A tyrosine, flanked by a lysine and an arginine, offers both an aromatic ring and a hydroxyl on one helix of our target, the bacterial rRNA maturation RNase YbeY. Everything said here about structures and binding comes from computational prediction, not measurement.

The target sequence is: MISVLIKSAKKFGFQEDQLRSVVRKILKKYHFDNCELSLVFVEPSEILRLNQKYRALNEATSVLTFFQGQAYPPAGRVNPKRKQGITPEKFLLLGDIVLCPEVAKEKNLTINFLLEHGIRNLLSEIPTAESLRT

The starting design, an 84-residue minibinder, is: NVNISDEEAEEVFEILKELGLVRFTKESFKRVVKSMEELARKVLQILEAKENGDEDRVQELAVELYIDVVIELAKEEGNLKIKG

Computed backbone of the complex, before any changes:
């Protein structure tokens, strides 16, 4: 099961089902399943603020990723629990991909490129023998 | 030196919940937003925007607060990695 949460500061005109489909295809291409990630669509001022606050960089980017790598359920977070048969090591919260469509448009980057880039950033942090290392 | 009450934090939690911006417990949300002056200010700004009927402003601030709370909780877990 692949869970894709979508949050938006304003309406950006994306169809959520299409976004979920693209994300699932990318994750399956990399042989990932049983995970969750979120997409958060923001304005340039917000992604600039985040980049300044958490990376000390004074620029608006098109994508900013926050890898968490948490087994379910993480402390201090609410998530509907699955049946007791789901183990933390088999279901993984990858993290959050913060996207700014306006910055992407200025740089002639597509939504599919942003999604691929963000997912690769998250997956690069997973330490497994069968990871993307090979 | 910004202090917020439990009632103020809980009201904003319910606003976030109505907007679908909750991935944390009420208790962890309250703890985080009361512990950081920047986040306590954002709680008060959301309440002010709501009182003024500025729903676009409420949405913007709510997403900002959501992101900050999620990240601060992730920092407590010690696994957070950030890439552009």
């Amino acid at each position: 099961m692949i869970s894709v949460l979508i949050k938006s500061a304003k309406k950006f005109g994306f169809q959520e089902d299409q976004l979920r489909s693209v994300v699932r295809k990318i994750l399956k291409k990399y042989h990932f399943d049983n995970c969750e990630l979120s997409l958060v669509f923001v304005e340039p001022s917000e992604i600039l603020r985040l980049n300044q606050k958490y990376r000390a960089l004074n620029e608006a980017t098109s994508v900013l990723t926050f890898f968490q790598g948490q087994a379910y359920p993480p402390a201090g977070r609410v998530n509907p629990k699955r049946k007791q048969g789901i183990t933390p090591e088999k279901f993984l919260l990858l993290g959050d991909i913060v996207l700014c469509p306006e910055v992407a448009k200025e740089k002639n980057l597509t939504i599919n490129f942003l999604l691929e880039h963000g997912i690769r950033n998250l997956l690069s942090e997973i330490p497994t023998a069968e990871s993307l290392r090979t | 030196n910004v202090n917020i009450s439990d009632e103020e934090a809980e009201e904003v939690f319910e606003i976030l919940k109505e907007l679908g911006l909750v991935r944390f417990t009420k208790e962890s949300f309250k703890r985080v937003v009361k512990s950081m002056e920047e986040l306590a200010r954002k709680v008060l700004q959301i309440l002010e925007a709501k009182e003024n009927g500025d729903e676009d402003r409420v949405q913007e601030l709510a997403v900002e607060l959501y992101i900050d709370v999620v990240i601060e909780l992730a920092k407590e877990e010690g696994n957070l990695k950030i890439k552009g």

That tyrosine is the target's Tyr54. The binder lays its fourth helix beside it and pairs a short terminal strand with the target's strand at Thr65 and Phe67. Each round makes two mutations in the best design so far and is compared with that design. Mutated residues always belong to the binder, and the residues they touch to the target.

Problem: Helical Glu38 forms salt bridges with Arg49 and Lys53, and helical Glu72 hydrogen-bonds to Tyr54. What follows from changing glutamate 38 to threonine and glutamate 72 to serine?

Solution: Computed binding goes down, so the starting design stays. Neither new residue holds a steady contact, probably because short, neutral side chains lack glutamate's reach and charge.

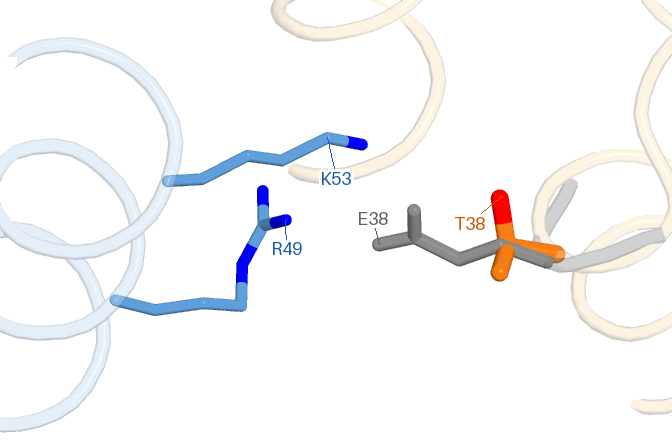
Glutamate 38 to threonine beside Arg49 and Lys53, with the old side chain gray, the new one orange and target residues blue. Throughout, dashed lines are the polar contacts of just the one model drawn; the text counts only contacts that most of the models share.

Problem: The backbone of loop residue Gly20 hydrogen-bonds to Lys7, and helical Glu77 rests against Gln70. How does the design fare with glycine 20 to aspartate and glutamate 77 to alanine?

Solution: The pair is predicted to be neutral and is not kept. Asp20 retains the backbone bond and adds a salt bridge to Lys7, while Ala77 only grazes Gln70. Gain and loss may cancel, or both may be small.

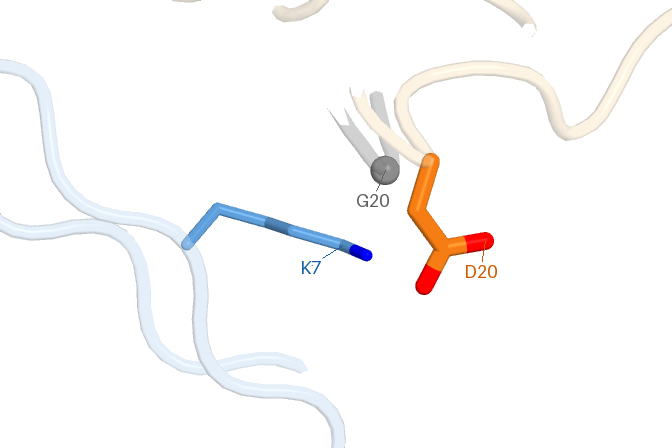
Glycine 20 to aspartate, with the target's Lys7.

Problem: Helical Ser28 has no lasting contact, while Ile82, in the strand, packs against Tyr54, Arg55, Leu64 and Phe66. What do serine 28 to phenylalanine and isoleucine 82 to threonine do?

Solution: The variant is a poorer predicted binder and is dropped. Phe28 finds no steady partner, Thr82 retains only Arg55 and Phe66, and the binder's Asp68 loses its hydrogen bond to Tyr54. Reduced contact with that ring may be responsible.

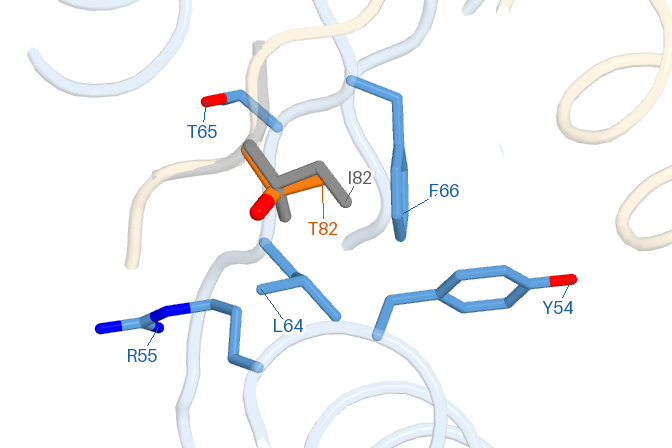
Isoleucine 82 to threonine, with the target's Tyr54, Arg55, Leu64 and Phe66.

Problem: With Glu38 still bridging to Arg49 and Lys53, and Ile82 against Tyr54 and its neighbors, what about glutamate 38 to serine and isoleucine 82 to valine?

Solution: This pair is predicted to be deleterious and is discarded. Val82 keeps isoleucine's partners, but Ser38 has none, and the binder's Asp68 lets go of Lys53 and Tyr54. The missing charge at 38 is the likelier cause.

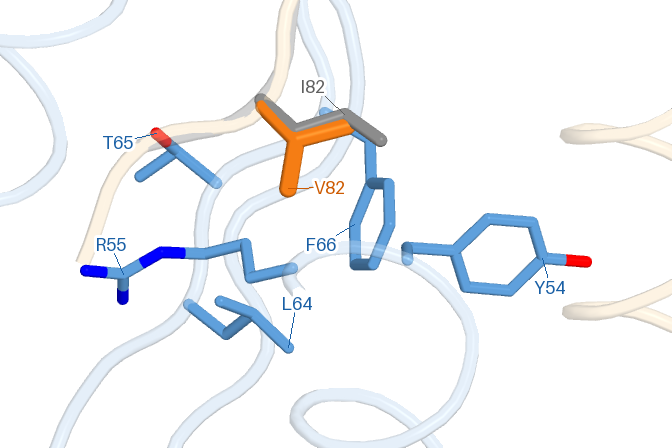
Isoleucine 82 to valine, with the target's Tyr54, Arg55, Leu64 and Phe66.

Problem: Ile67, on the fourth helix, packs against Val40 and Leu50, and Glu77 against Gln70. How does the interface respond to isoleucine 67 to arginine and glutamate 77 to arginine?

Solution: Computed binding goes down sharply, and neither mutation is kept. Arg77 hydrogen-bonds to Gln70. Arg67 pairs with Glu46 but sits near the like-charged Arg49, and the binder's hydrogen bonds to Tyr54 and salt bridge to Asp96 disappear. A charge probably suits this nonpolar patch badly.

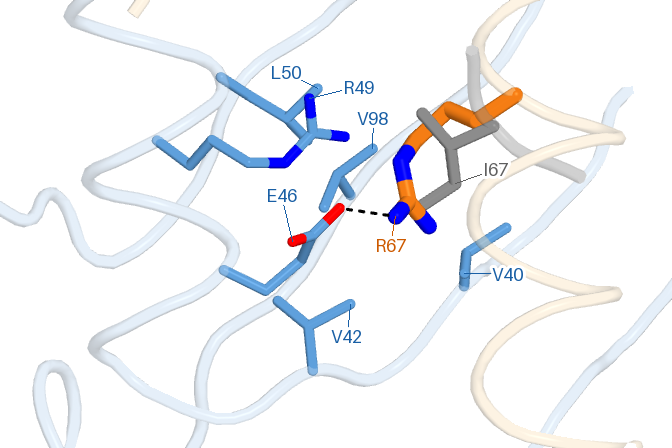
Isoleucine 67 to arginine, with the target's Val40, Glu46, Arg49 and Leu50.

Problem: Helical Asp68 forms salt bridges with Arg49 and Lys53 and hydrogen-bonds to Tyr54, which Ile82 also touches. What comes of aspartate 68 to threonine and isoleucine 82 to glutamine?

Solution: The result is a better predicted binder and becomes the best design so far. Thr68 hydrogen-bonds to Arg49, and Gln82 to the backbone of Tyr54, while still packing there. The binder's Ile67 trades Leu50 for Asp96 and Val98, and its Glu72 settles against Tyr54. A reseated helix may outweigh the lost salt bridges, though neither mutation can be credited alone.

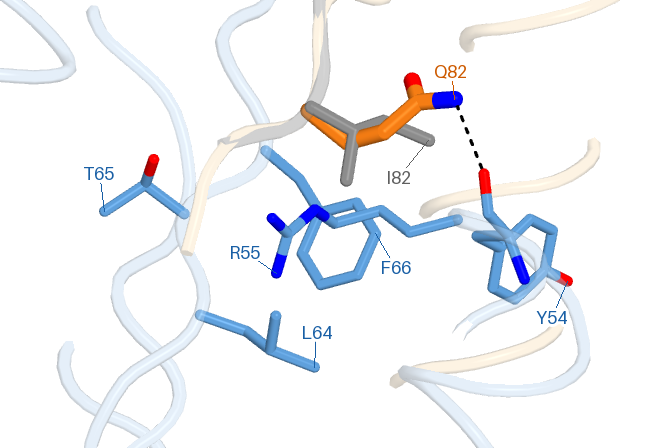
Isoleucine 82 to glutamine, with the target's Tyr54, Arg55, Leu64 and Phe66.

Problem: On the fourth helix, Val63 packs against Ser8 and Ala9, while Val70 brushes Gln68 and Asp96. What is the effect of valine 63 to isoleucine and valine 70 to threonine?

Solution: The pair is predicted to be strongly deleterious and is set aside. Thr70 touches as lightly as valine did, but Ile63 loses its close packing, and the binder's Tyr66 leaves Lys7. The space may be too tight for an extra carbon.

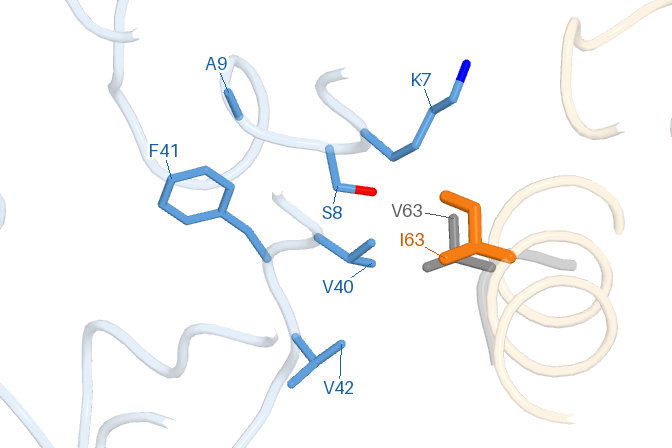
Valine 63 to isoleucine, with the target's Lys7, Ser8, Ala9 and Val40.

Problem: Loop residue Met36 just reaches Lys53, and Gln82 bonds to the backbone of Tyr54. Where do methionine 36 to glutamate and glutamine 82 to valine lead?

Solution: Computed binding goes up, and both mutations are carried forward. The binder's Glu36 forms a salt bridge with Lys53. Val82 gives up the hydrogen bond but still packs against Tyr54, Arg55 and Phe66. The new charge pair is a plausible, though unisolated, cause.

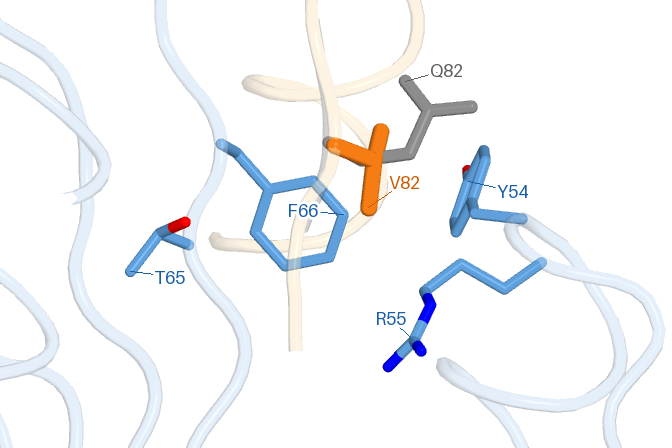
Glutamine 82 to valine, with the target's Tyr54, Arg55 and Phe66.

Problem: Loop residue Leu21 leans on Lys7, and Ile67 on Val40, Asp96 and Val98. What happens with leucine 21 to glycine and isoleucine 67 to alanine?

Solution: This is a much poorer predicted binder and is dropped. Gly21 offers Lys7 only a backbone hydrogen bond, and Ala67 scarcely reaches Val40 and Leu50. Both remove nonpolar bulk, which probably loosens the fit.

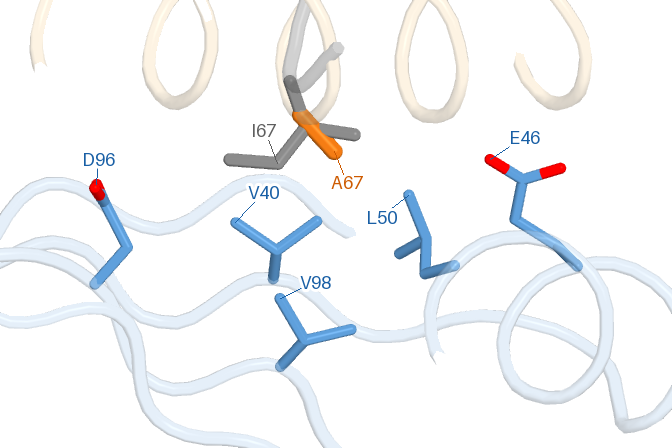
Isoleucine 67 to alanine, with the target's Val40, Leu50, Asp96 and Val98.

Problem: Ile67 again covers Val40, Asp96 and Val98, and loop residue Leu80 lies against Phe66. What do isoleucine 67 to asparagine and leucine 80 to glutamate bring?

Solution: Computed binding goes down steeply, and the pair is discarded. The binder cannot be placed reliably, so no new contacts can be read. Polar groups facing two nonpolar surfaces are a likely reason.

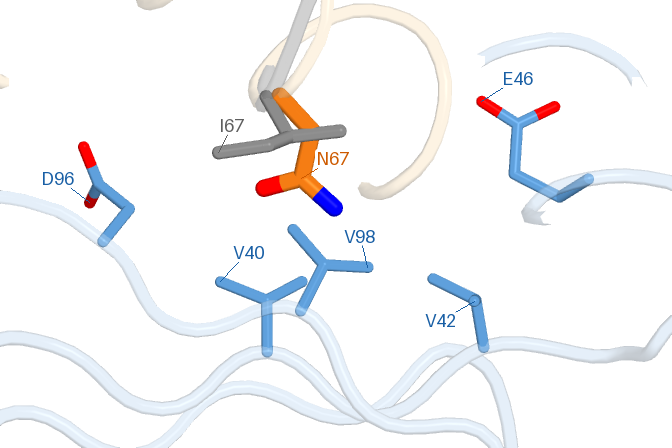
Isoleucine 67 to asparagine, laid onto the earlier design's pose, with the target's Val40, Asp96 and Val98.

Problem: Leu21 rests on Lys7, while loop residue Asn79 skims Phe67 and Gln68. How do leucine 21 to lysine and asparagine 79 to glutamine compare?

Solution: They are predicted to be deleterious together and are not kept. Gln79 stays peripheral. Lys21 reaches Leu5, bonds to Lys7 through its backbone and pairs with the target's Glu36, but the binder loses contacts at Ser8 and Ala9. That shift may cost more than the salt bridge returns.

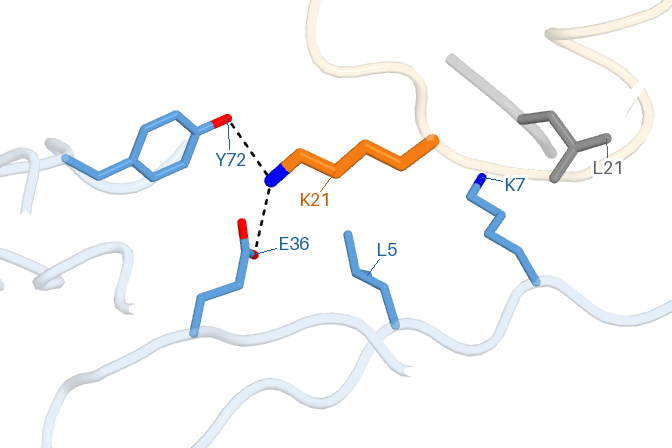
Leucine 21 to lysine, with the old binder laid onto the new pose and the target's Leu5, Lys7 and Glu36.

Problem: Val63 sits against Ser8 and Ala9, and Asn79 lightly touches Phe67 and Gln68. What results from valine 63 to serine and asparagine 79 to tyrosine?

Solution: The variant is a far poorer predicted binder and is set aside. Tyr79 packs against Gln68 and hydrogen-bonds to Gln70, but Ser63 makes only glancing contact. With larger and smaller replacements both losing packing, position 63 seems to need valine's size.

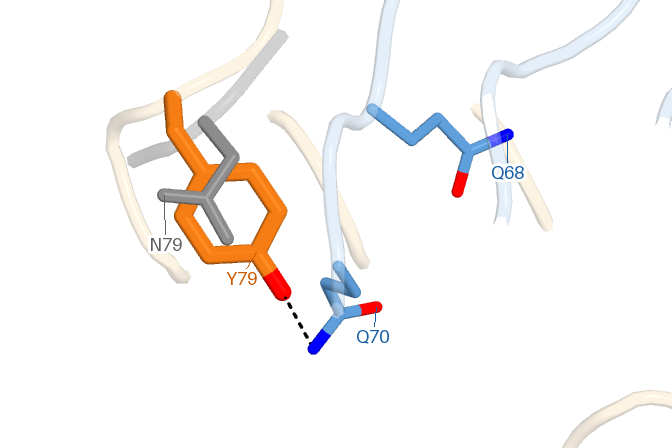
Asparagine 79 to tyrosine, with the target's Gln68 and Gln70.

Problem: Helical Gln59 hydrogen-bonds to the backbone of Ser8, and Ile67 packs against Val40, Asp96 and Val98. What about glutamine 59 to leucine and isoleucine 67 to threonine?

Solution: Computed binding goes down, leaving the best design so far unchanged. Leu59 swaps the hydrogen bond for packing against Ala9, and Thr67 only brushes Val40, Leu50 and Val98. Threonine is branched like isoleucine but probably too small and polar here.

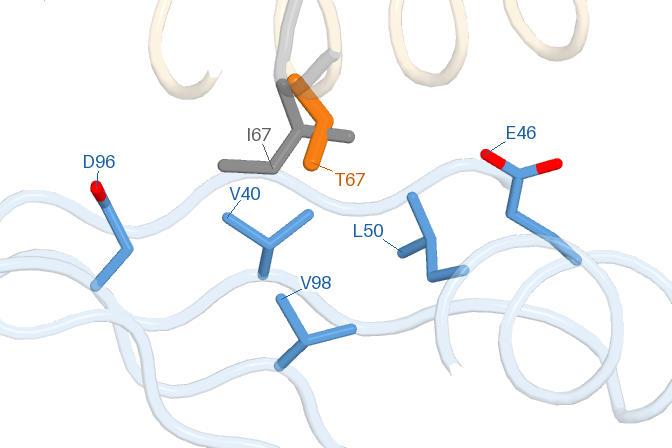
Isoleucine 67 to threonine, with the target's Val40, Leu50, Asp96 and Val98.

Problem: Gly20 bonds through its backbone to Lys7, and Val82 contacts Tyr54, Arg55 and Phe66. What follows glycine 20 to glutamine and valine 82 to leucine?

Solution: The pair is predicted to be deleterious and is dropped. Leu82 adds Leu64, but Gln20 loses the backbone bond, and the binder's fourth helix stops packing against Ser8, Val40 and Gln68. These scattered losses may outweigh the local gain.

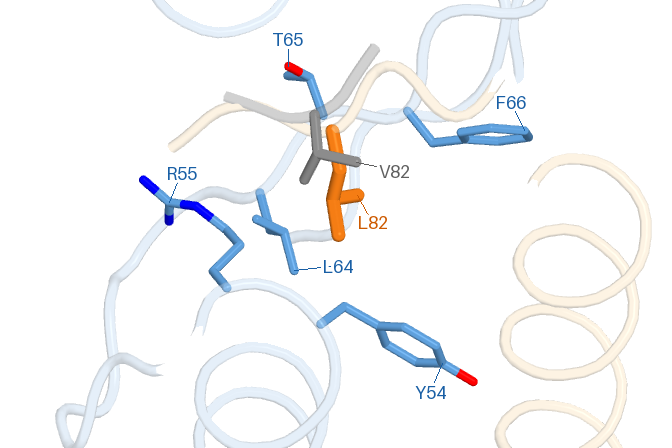
Valine 82 to leucine, with the target's Tyr54, Arg55, Leu64 and Phe66.

Problem: Loop residue Arg23 forms a salt bridge with Asp96. Lys81, in the strand, pairs backbones with Phe67 and packs against it and Glu125. How do arginine 23 to methionine and lysine 81 to alanine fare?

Solution: Computed binding goes down markedly, and neither is kept. Ala81 retains lysine's partners, whereas Met23 exchanges the salt bridge for packing against Leu5 and Val78. That points toward the lost charge pair, without proving it.

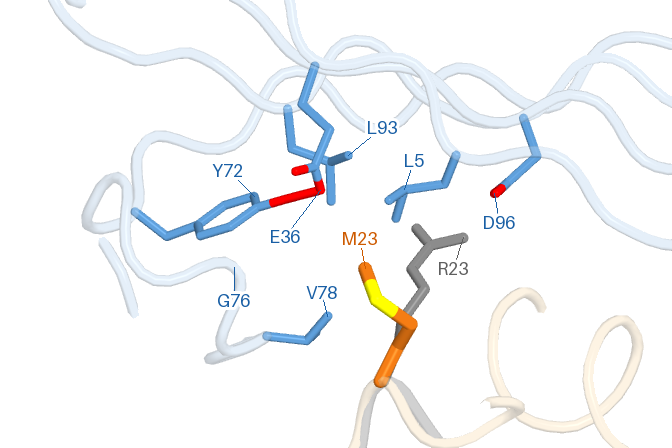
Arginine 23 to methionine, with the target's Leu5, Val78 and Asp96.

Problem: Loop residue Thr25 has no stable contact, and helical Tyr66 lies along Lys7. What is the effect of threonine 25 to aspartate and tyrosine 66 to phenylalanine?

Solution: The variant is a poorer predicted binder and is discarded. Asp25 has no steady partner either, and the binder's Phe66 still packs against Lys7, so the contacts leave this result unexplained.

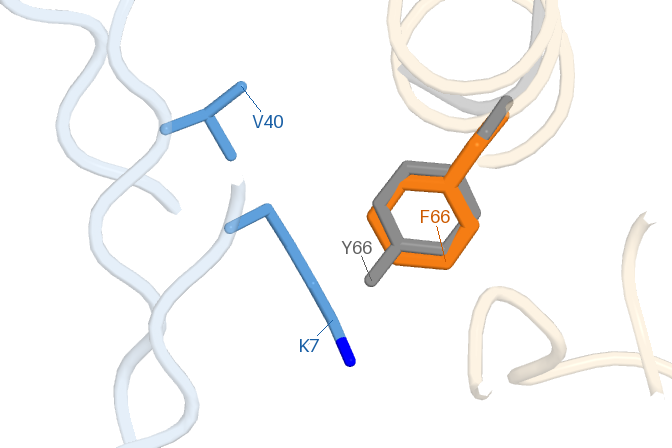
Tyrosine 66 to phenylalanine, with the target's Lys7 and Val40.

The best design overall carries methionine 36 to glutamate, aspartate 68 to threonine and isoleucine 82 to valine. It is a far better predicted binder than the start, with a confidently modelled interface.

Its sequence is: NVNISDEEAEEVFEILKELGLVRFTKESFKRVVKSEEELARKVLQILEAKENGDEDRVQELAVELYITVVIELAKEEGNLKVKG

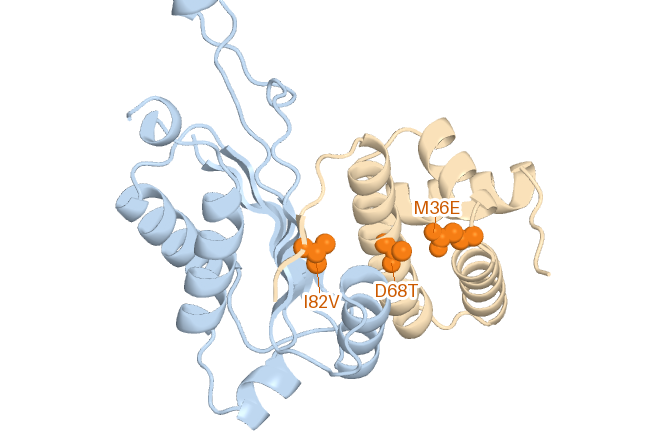
The whole final complex, with the target pale blue, the binder pale orange and side chains that differ from the start as orange spheres.

Since every mutation was tested in a pair, the lessons for single positions are inferences. The predictions favor a nonpolar core on the binder: isoleucine at 67 over the target's Val40 and Val98, valine at 63 against Ser8 and Ala9, and Ile71, Leu80 and Val82 around the target's Tyr54 and Phe66. Position 82 appears to tolerate some variety. The binder's strand pairing at 81 and 83 persists in the best design, as does its packing of Leu21 and Tyr66 against the target's Lys7.

Around that core, the predictions favor glutamates at binder positions 36 and 38 facing the target's Lys53 and Arg49, and arginine at 23 facing Asp96. They also favor hydrogen bonds from the binder's Thr68 to Arg49, Glu72 to Tyr54 and Gln59 to the backbone of Ser8. They weigh against small, polar or charged residues at 67, resizing 63, removing the charge at 23 or 38, and adding contacts at the rim at the expense of central packing.